A phenylalanine on one strand of the target, covered by two framework side chains of the starting nanobody, is the landmark of this site. The target is the Streptomyces UPF0311 protein CEB94_00665. Every structure here is a prediction, and every binding outcome is inferred from those models rather than measured.

Target sequence: MPAPDLEFLFRVEVETGEEVPVGDTPYGAVRFTHAVGGTVEGPRLRGELLPLGGDRVVGRADGTFEINVLQPIRTHDGHTILMTYKGLIRGLDESADGPPDASKVYWRTAPMFETAAEPYAWLNGLVAVGVGGFISPGKVGYEIYAVS

Starting nanobody: QVQLVETGGGLVQPGGSLRLSCTASGFTFSDYVMRWVRQAPGKGLEWLSGINPDGDKTTYADSVKGRFTISRDNAKNTLYLQMNSLQPDDTAVYFCAAHLPPSVKGSSGGPLFFYWGQGTQVTVSS

Predicted starting complex, target first:
Amino acid sequence: MPAPDLEFLFRVEVETGEEVPVGDTPYGAVRFTHAVGGTVEGPRLRGELLPLGGDRVVGRADGTFEINVLQPIRTHDGHTILMTYKGLIRGLDESADGPPDASKVYWRTAPMFETAAEPYAWLNGLVAVGVGGFISPGKVGYEIYAVS
Amino acid sequence: QVQLVETGGGLVQPGGSLRLSCTASGFTFSDYVMRWVRQAPGKGLEWLSGINPDGDKTTYADSVKGRFTISRDNAKNTLYLQMNSLQPDDTAVYFCAAHLPPSVKGSSGGPLFFYWGQGTQVTVSS
């Protein structure tokens, strides 16, 4: 089977808000982070992040962070898309022994989409990947690609 | 209520020096790793330097090593960055950031949960 191609879909910018520590659980160190807003921008999709989204973050013992995001999107033309993704973040240096290096950060997601809006129904039938990073204090971003 | 407040920015000529300060409140400063980060216009975040809670281990990005010195005063809840030999490429907003060291016990801190200051502008221009 041939290797898949990646096609750029859109860029997401997320404004992060309050963080609620859940604490040490049998599942790991758990926190919840509110997404207070943000933007989606791409050739086939423009819109805003509704202030209803959030991220369940789990710190693993090996320094890996698992993320699990549920994020409603309002399109510029008034439709609603639900974006969900799981992801892993590795290589954020938590010690003072080394500076964070963007080339050492592995921040990858697997978004999926749900919508009843016919102009965006093509999202229901694809698998995507995302590359995440810090944009500015309190703002993170993703570039989202369809797997084709 | 956590606060980090940067001061000491300003306009300086090439070759000049500035000392930035970051005053912390609302958390136990001496438990935290402290970092300096900058963002130039239209650029991403550049992580410059870090210092451990005790202040005896420091790190620097290659771009600033030998010119910048991070330090902390835990009695005053203050982080410092001494910047020497400043050049136009050092023009940016400078932020301090705080996070807890890594913990397998699952402390409330973590690498995604940085406390951030509001930033102070440094402009290097003739």

Numbering runs sequentially along each chain, not by an antibody scheme, and all mutations are in the binder. At the start, binder Leu45 and Trp47 cover that phenylalanine, target Phe134, while binder Arg35 and Thr59 hydrogen-bond to the backbone of the long target loop around Ala96. Each variant is built on and compared with the incumbent, the best design so far.

Variant 1 carries p.Phe113Thr in CDR3, and computed binding goes up sharply. The phenylalanine lies against target Glu19, Arg31 and Val57, whereas threonine hydrogen-bonds to Glu19. A small hydroxyl plausibly suits this charged patch better than a ring. The pose also shifts, bringing binder Val33 onto target Pro99 and bonding binder Arg35 to the target Pro100 backbone. This becomes the incumbent.

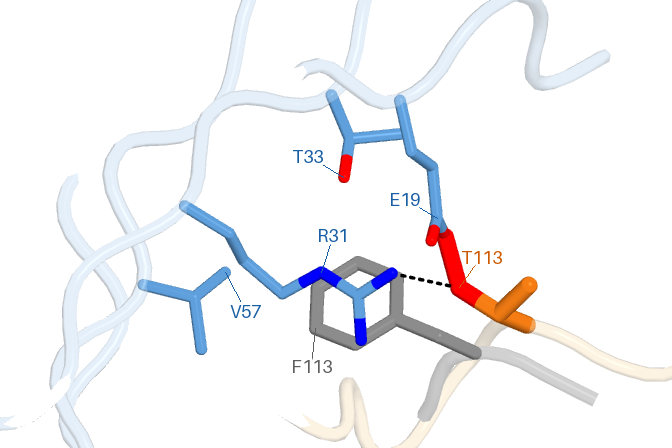
The p.Phe113Thr site, with the old side chain gray, the new one orange, and target Glu19, Arg31, Thr33 and Val57 blue. The close-ups each come from a single predicted structure, whose polar contacts are dashed; the description keeps to bonds found in a majority of the models.

Variant 2, p.Lys57Met in CDR2, is strongly disfavored by the calculation. Lysine rests on target Gly98, but methionine only grazes target Ala96, and several binder contacts with target Pro99 disappear. Losing a positive charge beside this acidic loop may contribute.

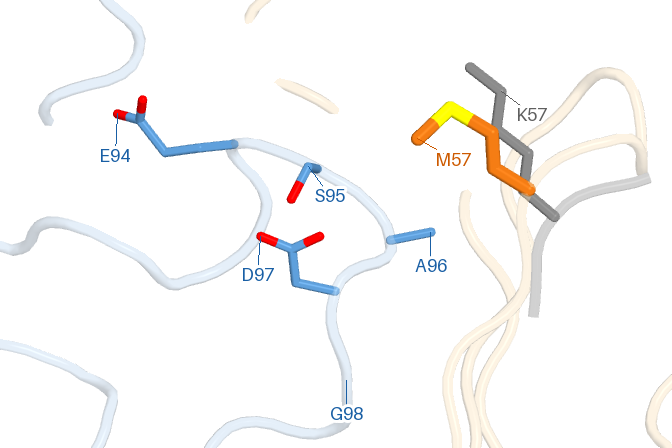
The p.Lys57Met site with target residues Glu94 through Gly98.

Variant 3 combines p.Asn52Tyr, p.Gly106Ser and p.Leu112Phe, and is predicted to be highly deleterious. In CDR2, position 52 trades target Glu94 and Pro99 for Ala96 and Asp97. In CDR3, Ser106 stays marginal, while Phe112 keeps target Ile89 and Trp107 but leaves Phe134 for Val57 and Val140. Either new ring could be too bulky, though neither is tested alone.

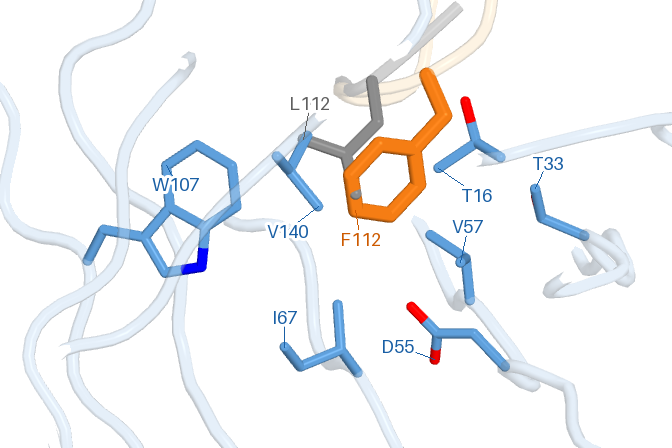
The p.Leu112Phe site, including target Val57, Trp107 and Val140.

With p.Thr59Arg, p.Pro102Tyr and p.Leu112Ile in variant 4, computed binding goes down steeply. Binder Arg59 keeps the bond to the target Pro99 backbone but loses Gly98, and binder Tyr102 stays on target Phe65. Binder Ile112 only skims the hydrophobic patch that leucine fills, so side-chain shape may matter there, although the mutations cannot be separated.

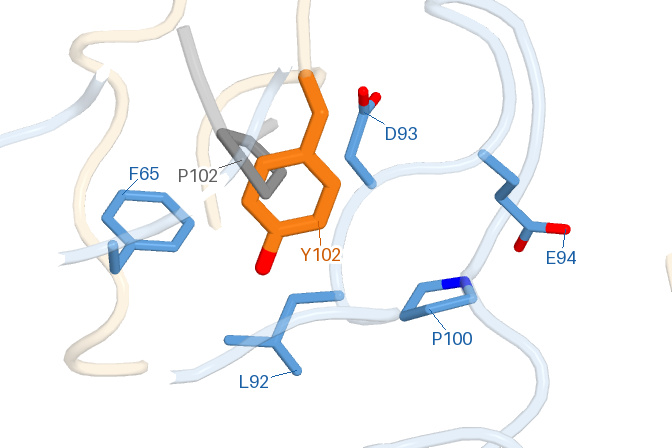
The p.Pro102Tyr site, including target Phe65, Leu92 and Asp93.

Variant 5 is p.Val104Ser in CDR3, and the calculation disfavors it. Valine leans on target Arg60, while serine finds no lasting partner. The hydrogen bonds from binder Thr59 and Thr113 also go, suggesting an effect beyond the mutated site.

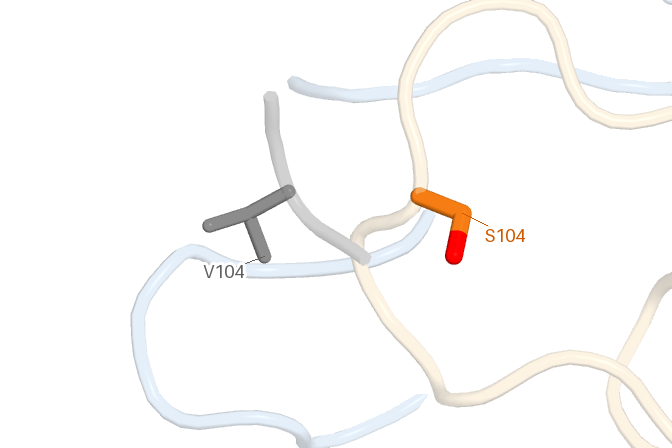
The p.Val104Ser site, with the old binder overlaid on the new pose and no target residue near enough to draw.

Variant 6 joins p.Ser30Asp and p.His99Gln to p.Val104Ser, and computed binding goes up. Binder Ser104 now nestles against target Gly59 and Gly63 and hydrogen-bonds to the backbones of Arg60 and Gly63. Binder positions 30 (CDR1) and 99 (CDR3) have no stable target contact before or after. Since serine alone is disfavored, they may help indirectly, but the contacts do not show how. All three mutations pass into the new incumbent.

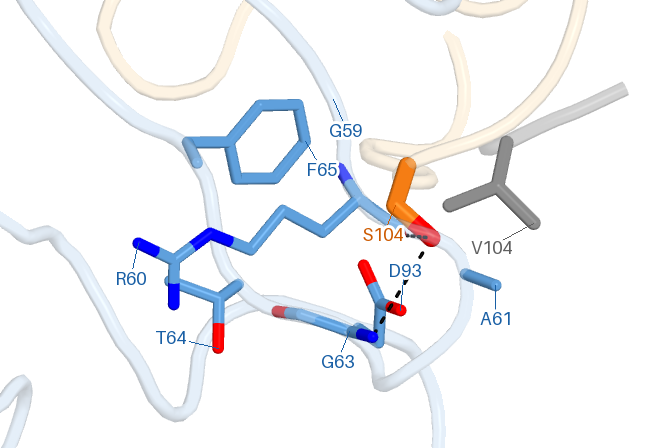
The p.Val104Ser site, including target Gly59, Arg60 and Gly63.

In variant 7, p.Lys57Tyr is predicted to be strongly deleterious. Tyrosine keeps target Ala96 and adds a hydrogen bond to the Asp97 backbone, yet gives up Gly98. Methionine also loses that contact and the charge, so these may be worth more than the added bond.

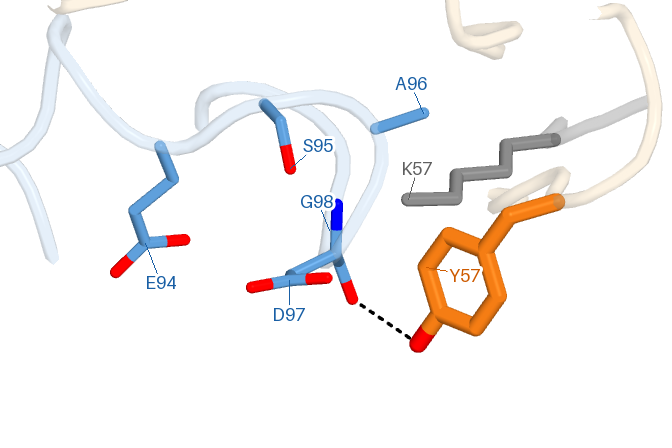
The p.Lys57Tyr site with target residues Glu94 through Gly98.

Variant 8 brings p.Asn52Leu, p.Ser104Gly and p.Gly110His, and computed binding goes down. Binder Leu52 settles onto the long target loop, and binder His110 replaces a backbone bond to target Glu19 with packing and a bond to target Thr33. Binder Gly104 loses all of serine's contacts, which may outweigh those gains.

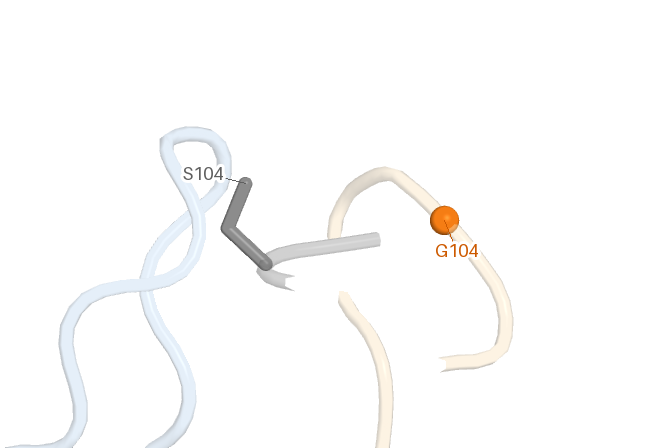
The p.Ser104Gly site, with the old binder overlaid on the new pose and no target residue in drawing range.

The CDR3 trio p.Ser104Lys, p.Lys105Gly and p.Gly109Leu, variant 9, is heavily disfavored by the calculation. Binder positions 105 and 109 contribute little contact either way, but Lys104 loses serine's hold on the target backbone and the pose moves. A long side chain may not fit that turn.

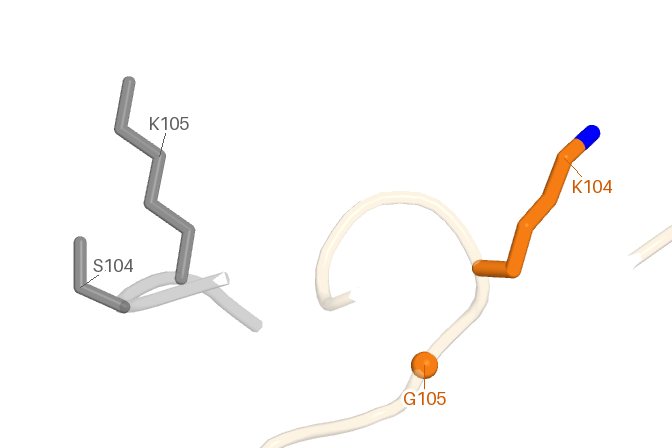
The p.Ser104Lys and p.Lys105Gly sites, with the old binder overlaid on the new pose and no target residue near enough to draw.

For variant 10, p.Asn52Tyr, p.Ser103Arg and p.Pro111Tyr together send computed binding far down. Binder Pro111 sits on target Val57, Phe65 and Ile89, whereas tyrosine merely brushes Phe65. In the shifted pose, binder Tyr52 meets target Ala96 and binder Arg103 hardly reaches target Ala61. Lost hydrophobic packing is one possible cause.

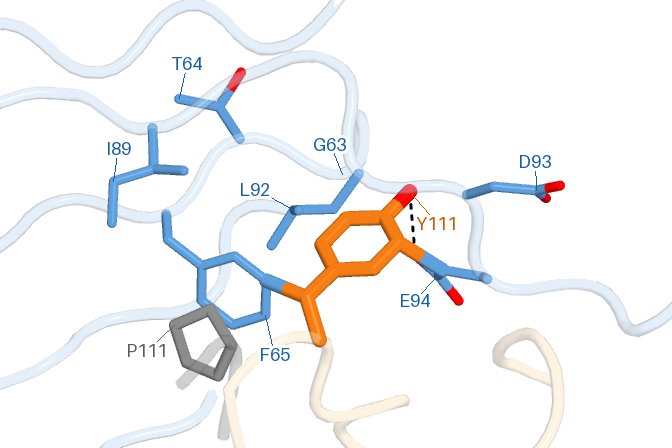
The p.Pro111Tyr site, including target Phe65, Ile89 and Leu92.

Variant 11, with p.Ser103Gly, p.Thr113Phe and p.Phe114Leu, is predicted to be very deleterious. Binder position 103 remains peripheral. As the pose changes, the restored Phe113 gives up the bond to target Glu19 and moves onto target Phe134, which binder position 114 abandons. This agrees with the earlier preference for threonine.

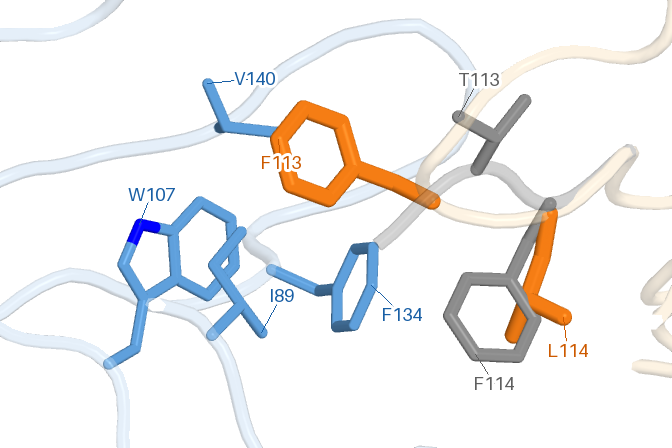
The p.Thr113Phe and p.Phe114Leu sites with target Ile89, Trp107, Phe134 and Val140, the old binder overlaid on the new pose.

Variant 12 carries p.Arg35Ser, p.Ser104Asn and p.Pro111Asp, and the calculation strongly disfavors it. No reliable pose emerges, so the new contacts are unknown. Changing two residues that bond to target backbone while putting a charge at a hydrophobic contact could explain this.

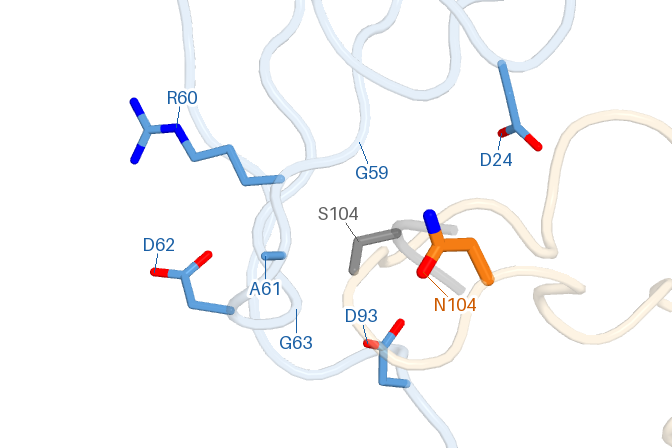
The p.Ser104Asn site, overlaid on the earlier design's pose, including target Gly59, Arg60 and Gly63.

With p.Val33Phe in CDR1, variant 13, computed binding drops a long way. Valine rests on target Pro99, while phenylalanine lies along target Glu94 to Ala96. The binder shifts and its Arg35 loses the target Pro100 backbone, suggesting the ring is too large for the incumbent's fit.

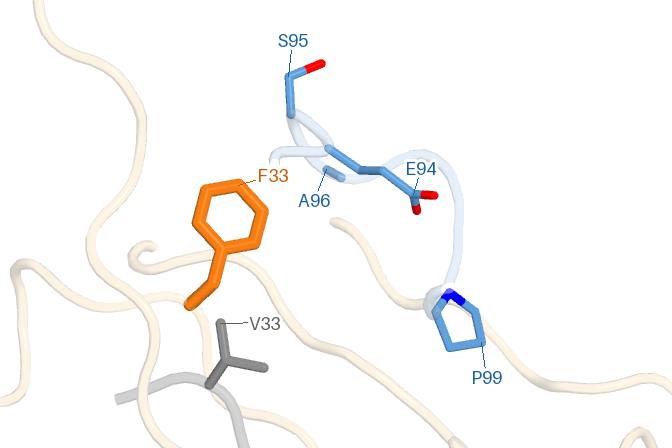
The p.Val33Phe site with target Glu94, Ser95, Ala96 and Pro99.

Variant 14 groups p.Gly50Tyr, p.Ser103Gln and p.Pro111Asn, and is predicted to be deleterious. Binder Tyr50 in CDR2 grazes target Glu94, binder Gln103 meets target Ala61, and binder Asn111 leaves the hydrophobic patch for target Arg31. The altered pose gives binder Leu112 extra packing, apparently too little to offset the contacts lost by binder Val33, Arg35 and Trp47.

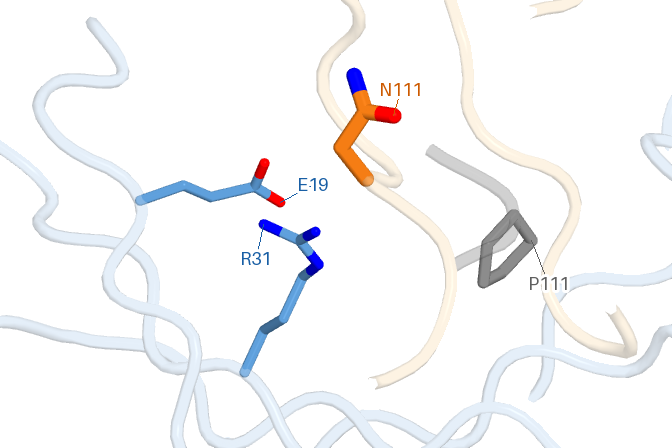
The p.Pro111Asn site with target Glu19 and Arg31, the old binder overlaid on the new pose.

In variant 15, p.Lys57Val, p.Ser103Val and p.Leu112Asp are strongly disfavored by the calculation. The pose moves, binder Val57 scarcely reaches the long loop, and binder Val103 lands on target Ala29. Binder Asp112 leaves leucine's hydrophobic partners and sits near target Asp55, where the like charges probably repel.

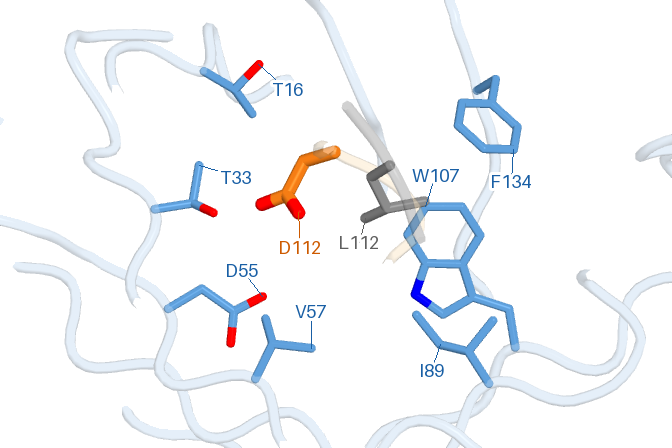
The p.Leu112Asp site, including target Asp55, Ile89, Trp107 and Phe134.

Variant 16 is p.Ser103Arg alone, and computed binding falls sharply. Serine lightly touches target Phe65 and Asp93, and arginine only brushes target Ala61. The pose nevertheless shifts, costing contacts at binder Thr59 and Pro102. Arginine's bulk or charge may displace CDR3, which could also contribute to variant 10.

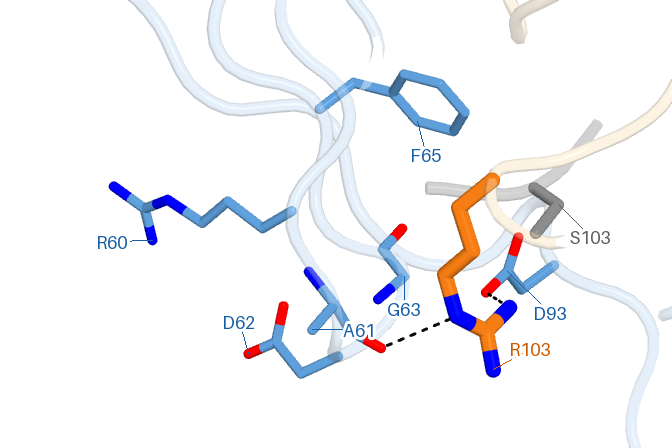
The p.Ser103Arg site, including target Ala61, Phe65 and Asp93.

The best design overall is variant 6, carrying p.Ser30Asp, p.His99Gln, p.Val104Ser and p.Phe113Thr. Its computed binding is far above the start's, and its predicted interface is moderately confident.

Final sequence: QVQLVETGGGLVQPGGSLRLSCTASGFTFDDYVMRWVRQAPGKGLEWLSGINPDGDKTTYADSVKGRFTISRDNAKNTLYLQMNSLQPDDTAVYFCAAQLPPSSKGSSGGPLTFYWGQGTQVTVSS

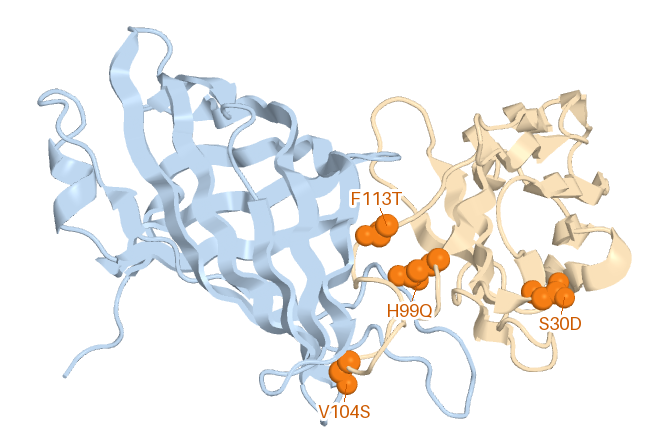
The whole final complex, with the target pale blue, the binder pale orange and the side chains that differ from the start as orange spheres.

The predictions favor a binder that covers target Phe134 with Leu45, Trp47 and Phe114, and fits Pro111 and Leu112 into the hydrophobic patch around target Ile89. They favor small hydroxyl side chains at two polar sites: binder Thr113 at target Glu19, the clearest single gain, and binder Ser104 at the target Arg60 and Gly63 backbones, a benefit seen only alongside binder Asp30 and Gln99. The long target loop is best held by the binder's compact Val33, hydrogen-bonding Arg35 and Thr59, and positively charged Lys57.

Single mutations argue against phenylalanine at binder position 33, methionine or tyrosine at 57, and arginine at 103. Combined mutations suggest, less firmly, avoiding aromatic or polar replacements at 111 and 112. Added contacts generally do not pay in these models when the binder loses its hold on target Gly98 to Pro100.